Client: The target is a bacterial translation elongation factor-like protein: MGCVTHYFGGVEVAIVKLNKTVKVGDEACFRGHTTDFCQTIDSMQFDHQPIVSAQKGKEVGIKVKEKVREGDGVFAKA

The starting antibody Fv is: VH: QVQLVQSGAEVKKPGASVKVSCKAFGYNFLLQAMHWVRQAPGQGLEWVGWIVPGIDKTRYAQKFQGRVTMTRDTSISTAYMELSRLRSDDTAVYYCARIMLDAPRILDSWGQGTMVTVSS VL: DIQMTQSPSSVSASVGDRVTIACQASQYINNYLNWYQQRPGKAPQLLIYKASTLQSGVPSRFSGSGSGTDFTLTINSLQPEDFATYYCQQSYSSSLTFGGGTKLEIK

In silico complex, binder last:
């Protein structure tokens, strides 16, 4: 699904570079050395605007329920 | 001004179906999930499911899987919940509620509720 | 599903009293705990979200605290309009669950 390129802790937003199309309502699992959780993608933003779908290659903001770190993988839930 | 306006009360027999509507005003209907929550008389709140109107994506609570269908008509900013094979214990007030855009799964605006009574 | 347990199920109090309502999650939910107020015959209304953040327009006599599994709603100096039922709800999981409610009645 993608990779975390940045995390804004003050607003709890992960920036994710997508490697496939992602939609609001999709399940995403964040995994890294200190990161292991899954959540529904309840909101996305691109260029500071809310969106419901984004294509491969976009960097999108995703609200996350736990801290993530740059380099964490983002995986679709099977 | 955000407002959710629901359809009127319904009386149904066991085995029938009911379809409740929720018309949204004052925000972009396509961008925020709409949840449905019910409350049996004198009881607590029970989550039924949600729909994302902009992409017609749904999720249902396991208890209702196979009996509930959530749809929408984006041209009139209206969400629908249809519950089939009704039983007496489906008697409840059914609420629509939208999520906060920047704090998801938090229900910040609620409809007035629709009473559905299932009796023989 | 994450089970939410509220206590007490009801409480009698007088105008001006301080009331504390507890909510416990069956597993870790970080701070993703919300409180709703439901007046008789009305829809629920959001009161507090993310454990301690007051929704716009909510009086400062309401406060919330807690994290992990144990959460508290406190109402200082009760007013007549505060006699209602209060529900906690977790928003950590994609399957939302509510506490059983706490009915606050006038003594």
């Amino acid at each position: 699904m993608g990779c975390v390129t940045h995390y804004f802790g003050g607003v709890e937003v992960a920036i994710v570079k997508l490697n496939k199309t992602v939609k609001v309502g999709d399940e995403a699992c964040f995994r890294g050395h200190t990161t292991d959780f899954c959540q529904t993608i309840d909101s996305m933003q691109f260029d500071h605007q809310p969106i419901v779908s984004a294509q491969k290659g976009k960097e999108v903001g995703i609200k996350v329920k736990e801290k993530v770190r740059e380099g964490d993988g983002v995986f679709a839930k099977a | 001004q955000v407002q959710l306006v629901q359809s009127g009360a319904e009386v149904k027999k066991p085995g029938a179906s009911v379809k409740v509507s929720c018309k949204a005003f004052g925000y972009n209907f396509l961008l925020q999930a709409m949840h449905w929550v019910r409350q049996a008389p004198g009881q607590g709140l029970e989550w039924v499911g949600w729909i994302v109107p902009g992409i017609d994506k749904t999720r249902y609570a396991q208890k209702f899987q196979g009996r509930v269908t959530m749809t929408r008509d984006t041209s009139i900013s209206t969400a629908y919940m249809e519950l089939s094979r009704l039983r007496s214990d489906d008697t409840a007030v059914y609420y629509c509620a939208r999520i906060m855009l920047d704090a998801p799964r938090i229900l910040d605006s609620w409809g007035q509720g629709t009473m559905v009574t299932v009796s023989s | 599903d994450i089970q939410m347990t509220q206590s007490p199920s009801s409480v009698s109090a007088s105008v001006g009293d301080r009331v504390t309502i507890a909510c416990q999650a069956s597993q870790y939910i970080n701070n993703y705990l919300n409180w709703y107020q439901q007046r008789p015959g009305k829809a629920p209304q959001l009161l507090i979200y993310k454990a301690s953040t007051l929704q716009s327009g909510v009086p400062s006599r309401f406060s919330g605290s807690g994290s992990g599994t144990d959460f508290t709603l406190t109402i200082n100096s009760l007013q007549p309009e505060d006699f209602a039922t209060y529900y906690c709800q977790q928003s950590y999981s994609s399957s939302l669950t509510f506490g059983g409610g706490t009915k606050l009645e006038i003594k």

Consultant: All structures and outcomes here are computed predictions, with no experimental check behind them.

Client: With each chain numbered sequentially, HC for heavy and LC for light, what does HC L30W do?

Consultant: Predicted binding is reduced, so the starting design remains the reference. HC Leu30, in CDR-H1, only grazes target Val52. The tryptophan cannot be placed reliably, so its contacts offer no explanation.

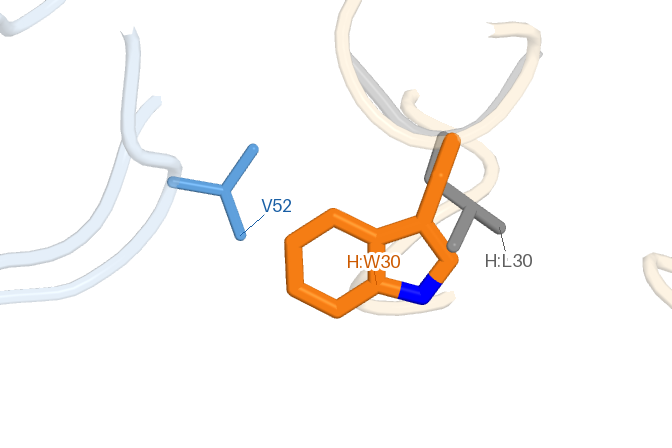
HC L30W is shown by target Val52, with the old side chain gray, the new one orange and the target blue. Dashes in these pictures mark polar contacts in a single prediction; some don't hold up in repeat predictions, and the text doesn't count them.

Client: What about HC P104W + LC Y32R?

Consultant: This variant is computed to be favorable and becomes the reference. In CDR-H3, HC Pro104 rests against target Asp42 and Lys63, whereas tryptophan reaches Gln39, Lys63, Val64 and Lys65. In CDR-L1, arginine keeps the tyrosine's contact with target Lys65 and its hydrogen bond to the Val64 backbone, adding a bond to the Lys65 backbone and a salt bridge to Glu12. HC Asp102 also gains a hydrogen bond to target Gln45. The new charge pair plausibly helps, but neither replacement is tested alone.

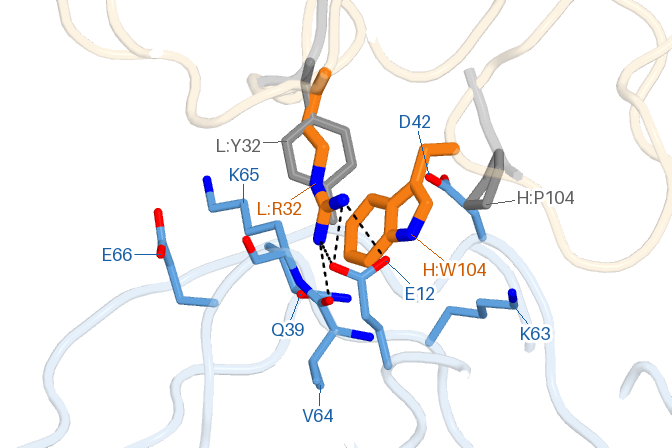
HC P104W and LC Y32R appear with target Glu12, Gln39, Asp42 and Lys63 through Glu66.

Client: How does HC I55Y fare?

Consultant: It is computed to be unfavorable. HC Ile55, in CDR-H2, lies against target Lys23 and Val52. Tyrosine keeps both, and also touches target Val24 and bonds to its backbone. These added contacts do not explain the decline.

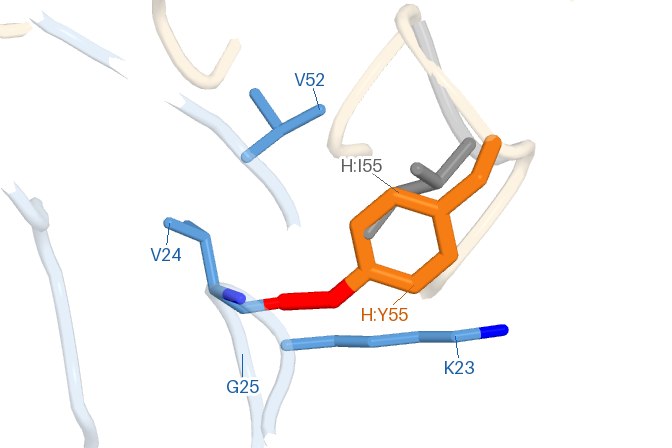
HC I55Y is drawn among target Lys23, Val24, Gly25 and Val52.

Client: And LC Y28A?

Consultant: Predicted binding is reduced. LC Tyr28, in CDR-L1, leans on target Glu66 and hydrogen-bonds to it, while alanine makes no lasting contact, probably because it lacks both the reach and the hydroxyl. HC Trp104 also loses target Gln39.

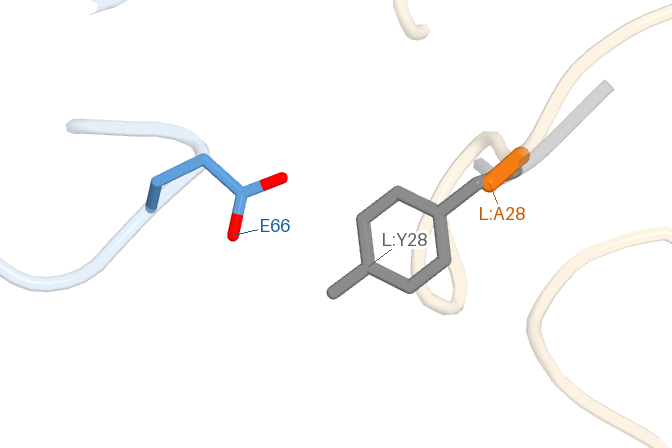
LC Y28A is shown beside target Glu66.

Client: What happens with HC I55W + HC R105K?

Consultant: The pair is computed to be unfavorable. HC Trp55 adds contacts with target Val24 and Ser53, including a bond to the Val24 backbone. In CDR-H3, however, HC Arg105 has a hydrogen bond to target Thr40 and a salt bridge to Asp42, and lysine holds neither here. Despite some gains elsewhere, that loop also loses contacts with target Gln39, Gln45 and Pro50. Either replacement could be unsettling it.

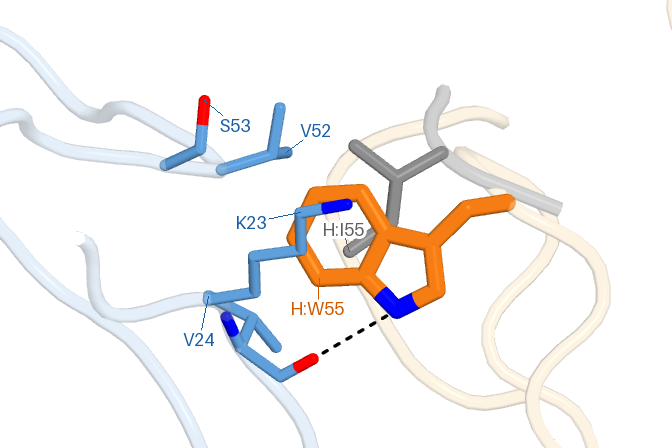
HC I55W appears with target Lys23, Val24, Val52 and Ser53.

Client: What does HC V52L give?

Consultant: Predicted binding is reduced. HC Val52, in CDR-H2, sits against target Val24. Leucine also reaches the target's own Val52, while HC Trp104 loses target Gln39. The longer side chain may shift the fit, though the contacts leave that uncertain.

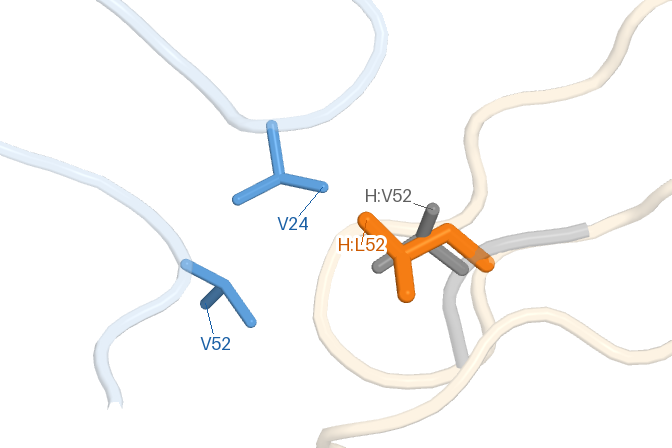
HC V52L is drawn with target Val24 and Val52.

Client: How about HC K57R + LC Y92V?

Consultant: Predicted binding is greatly reduced. At HC 57, in CDR-H2, arginine preserves the lysine's contact with target Gly25 and salt bridge to Asp26. LC Tyr92, in CDR-L3, lies along target Lys65 and Glu66 and hydrogen-bonds to both, whereas valine merely brushes Lys65. LC Tyr28 also loses target Glu66, and LC Lys50 its salt bridge to target Glu12. That suggests LC Y92V is the costlier replacement, without isolating it.

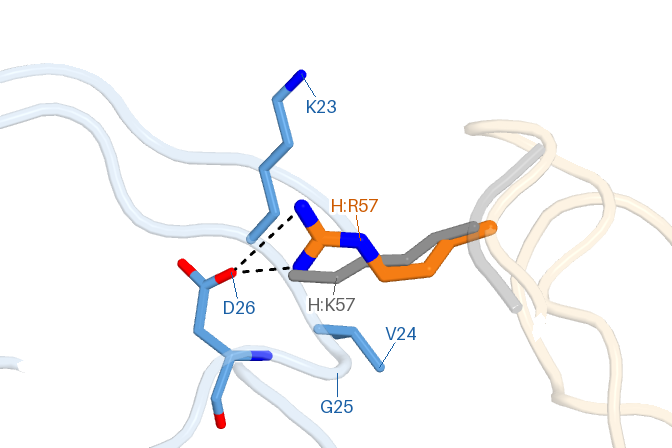
HC K57R is shown near target Lys23, Val24, Gly25 and Asp26.

Client: What is the effect of HC D102N?

Consultant: Predicted binding is essentially unchanged, and the reference keeps aspartate. Both side chains at this CDR-H3 position hydrogen-bond to target Gln45, so the charge seems dispensable. New backbone bonds, from HC Asn102 to target Lys63 and HC Arg105 to target Asp42, bring no clear benefit.

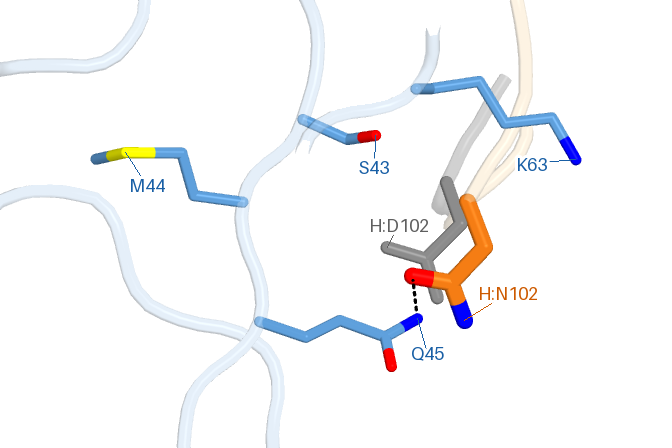
HC D102N appears with target Ser43, Met44, Gln45 and Lys63.

Client: And LC N30W?

Consultant: That is computed to be strongly unfavorable. LC Asn30, in CDR-L1, bonds to the backbone of target Lys65. Tryptophan gives this up and rests on target Glu66, which LC Tyr28 no longer holds, while HC Trp104 trades target Gln39 for Glu12. The bulky ring probably disrupts a close polar network.

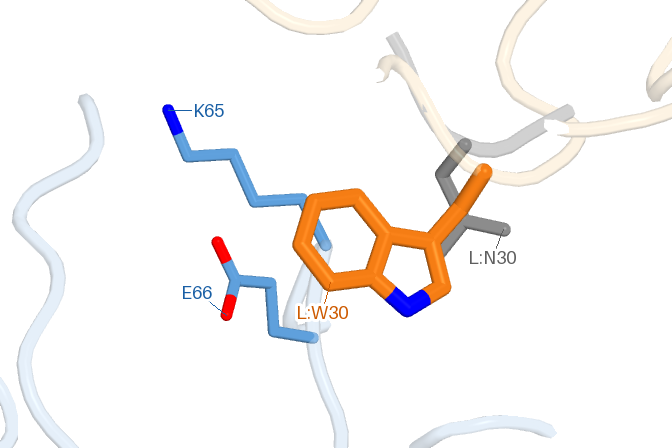
LC N30W is drawn beside target Lys65 and Glu66.

Client: Where does HC I55V + HC D102L lead?

Consultant: Predicted binding is improved, and both replacements enter the reference. The smaller HC Val55 still touches target Lys23 and Val52. HC Leu102 gives up the hydrogen bond to target Gln45 but stays against it and reaches Pro50. A nonpolar side chain plausibly suits the proline ring and is cheaper to bury than a charge, although the credit cannot be divided.

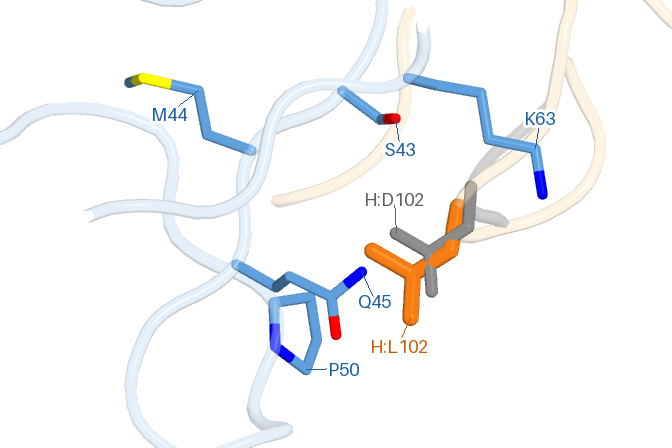
HC D102L is shown with target Ser43, Met44, Gln45, Pro50 and Lys63.

Client: What about HC W104S?

Consultant: It is computed to be favorable, so serine joins the reference. HC Trp104 by now spreads over target Gln39, Asp42, Lys63, Val64 and Lys65 and bonds to the Val64 backbone. Serine only skims Asp42 and Lys63, so the contacts do not explain the gain. Perhaps accommodating the large ring costs more than it returns.

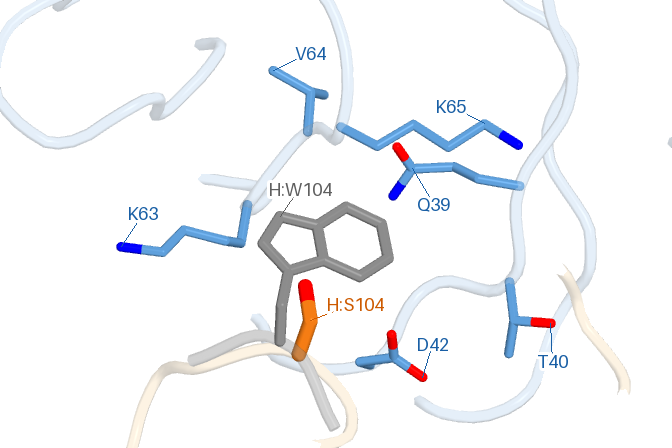
HC W104S appears among target Gln39, Thr40, Asp42 and Lys63 through Lys65.

Client: How does HC I99N + HC R105S compare?

Consultant: Predicted binding is reduced. In CDR-H3, HC Ile99 has only a glancing contact with target Asp42, which asparagine loses. HC Ser105 gives up the arginine's salt bridge to target Asp42 and hydrogen bond to Thr40. That seems the likelier cause, since serine is short and uncharged, but the replacements are not separated.

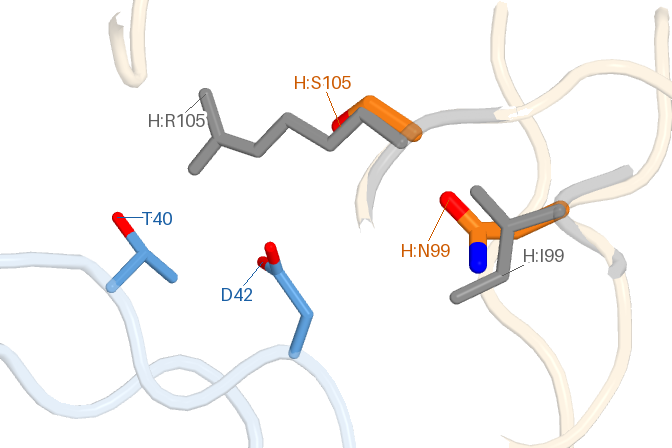
HC I99N and HC R105S are drawn with target Thr40 and Asp42.

Client: What does HC G54F do?

Consultant: Predicted binding is sharply reduced. HC Gly54, in CDR-H2, hardly meets target Val52. Phenylalanine settles on that residue and HC Val55 loses it, though HC Ile99 gains contact with target Asp42. The loop may need glycine's small size or backbone freedom.

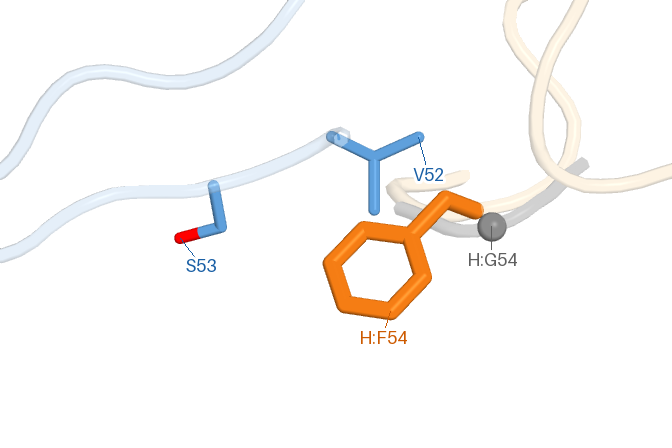
HC G54F is shown by target Val52 and Ser53.

Client: And HC L102Y + LC Y28N?

Consultant: Together they are computed to be unfavorable. HC Tyr102 keeps the leucine's contact with target Pro50, touches Gln45 and bonds to the His48 backbone, and HC Arg59 gains a bond to target Thr40. But LC Asn28 loses the tyrosine's hold on target Glu66, and LC Asn30 stops bonding to it too. As with LC Y28A, releasing Glu66 may be the cost, which leaves the effect of HC Tyr102 unknown.

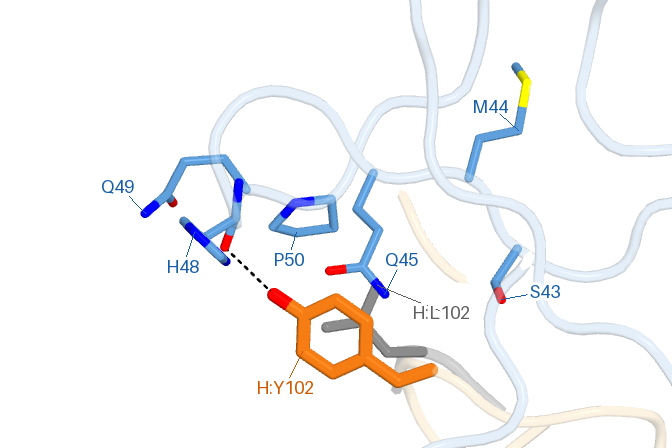
HC L102Y appears with target residues including Gln45, His48 and Pro50.

Client: What comes of HC L31I + HC R105K?

Consultant: Predicted binding is about the same, so the reference stands. In CDR-H1, HC Ile31 keeps the leucine's contact with target Pro50 and adds Val52. This time HC Lys105 retains the bond to target Thr40 and the salt bridge to Asp42, suggesting that lysine can serve in some settings, unless the two replacements offset each other.

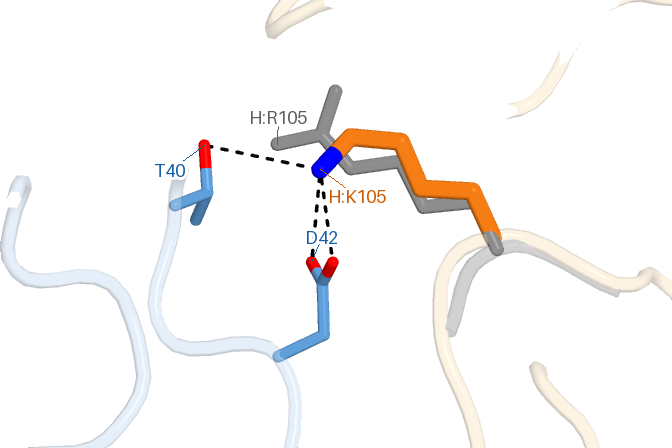
HC R105K is drawn beside target Thr40 and Asp42.

Client: How about HC A103V + LC R32N?

Consultant: This variant is computed to be highly unfavorable. HC 103, in CDR-H3, makes only faint contact as either residue. LC Asn32 loses the arginine's salt bridge to target Glu12 and its bonds to the Val64 and Lys65 backbone, and LC Tyr28 and Asn30 both release target Glu66. HC Arg59 gains a bond to target Thr40, but the CDR-L1 losses probably dominate, though neither replacement is isolated.

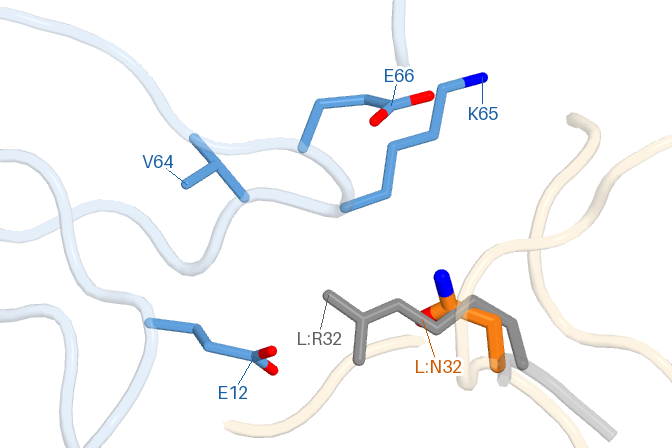
LC R32N is shown with target Glu12, Val64, Lys65 and Glu66.

Client: Which design is best overall?

Consultant: It carries HC I55V + HC D102L + HC P104S + LC Y32R relative to the start. Its predicted binding is greatly improved, and its interface is modelled with confidence. The sequence is: VH: QVQLVQSGAEVKKPGASVKVSCKAFGYNFLLQAMHWVRQAPGQGLEWVGWIVPGVDKTRYAQKFQGRVTMTRDTSISTAYMELSRLRSDDTAVYYCARIMLLASRILDSWGQGTMVTVSS VL: DIQMTQSPSSVSASVGDRVTIACQASQYINNRLNWYQQRPGKAPQLLIYKASTLQSGVPSRFSGSGSGTDFTLTINSLQPEDFATYYCQQSYSSSLTFGGGTKLEIK

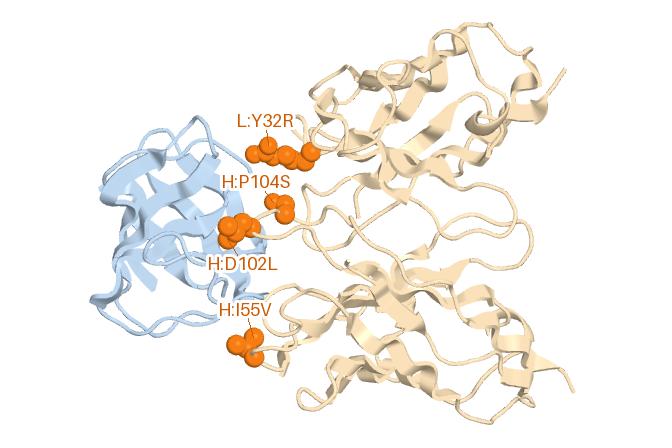
The whole final complex shows the target in pale blue, the binder in pale orange and the changed side chains as orange spheres.

Client: What does this target want from a binder?

Consultant: The predictions favor a polar network around target Glu12 and Val64 through Glu66, with a long, positive arginine at LC 32, a compact asparagine at LC 30 and tyrosines at LC 28 and 92. They also favor a positive side chain at HC 105 for target Asp42, with arginine holding it more consistently than lysine. The best design keeps salt bridges from LC Lys50, HC Lys57 and HC Arg59 to target Glu12, Asp26 and Glu27 respectively, though no replacement removes those charges.

Elsewhere they favor modest size: leucine at HC 102 against target Pro50 together with valine at HC 55, valine over leucine at HC 52, glycine at HC 54 and serine over tryptophan at HC 104. They disfavor large aromatics at HC 30, 54 and 55 and LC 30, even where these add contacts, and replacements that loosen the hold on target Glu66.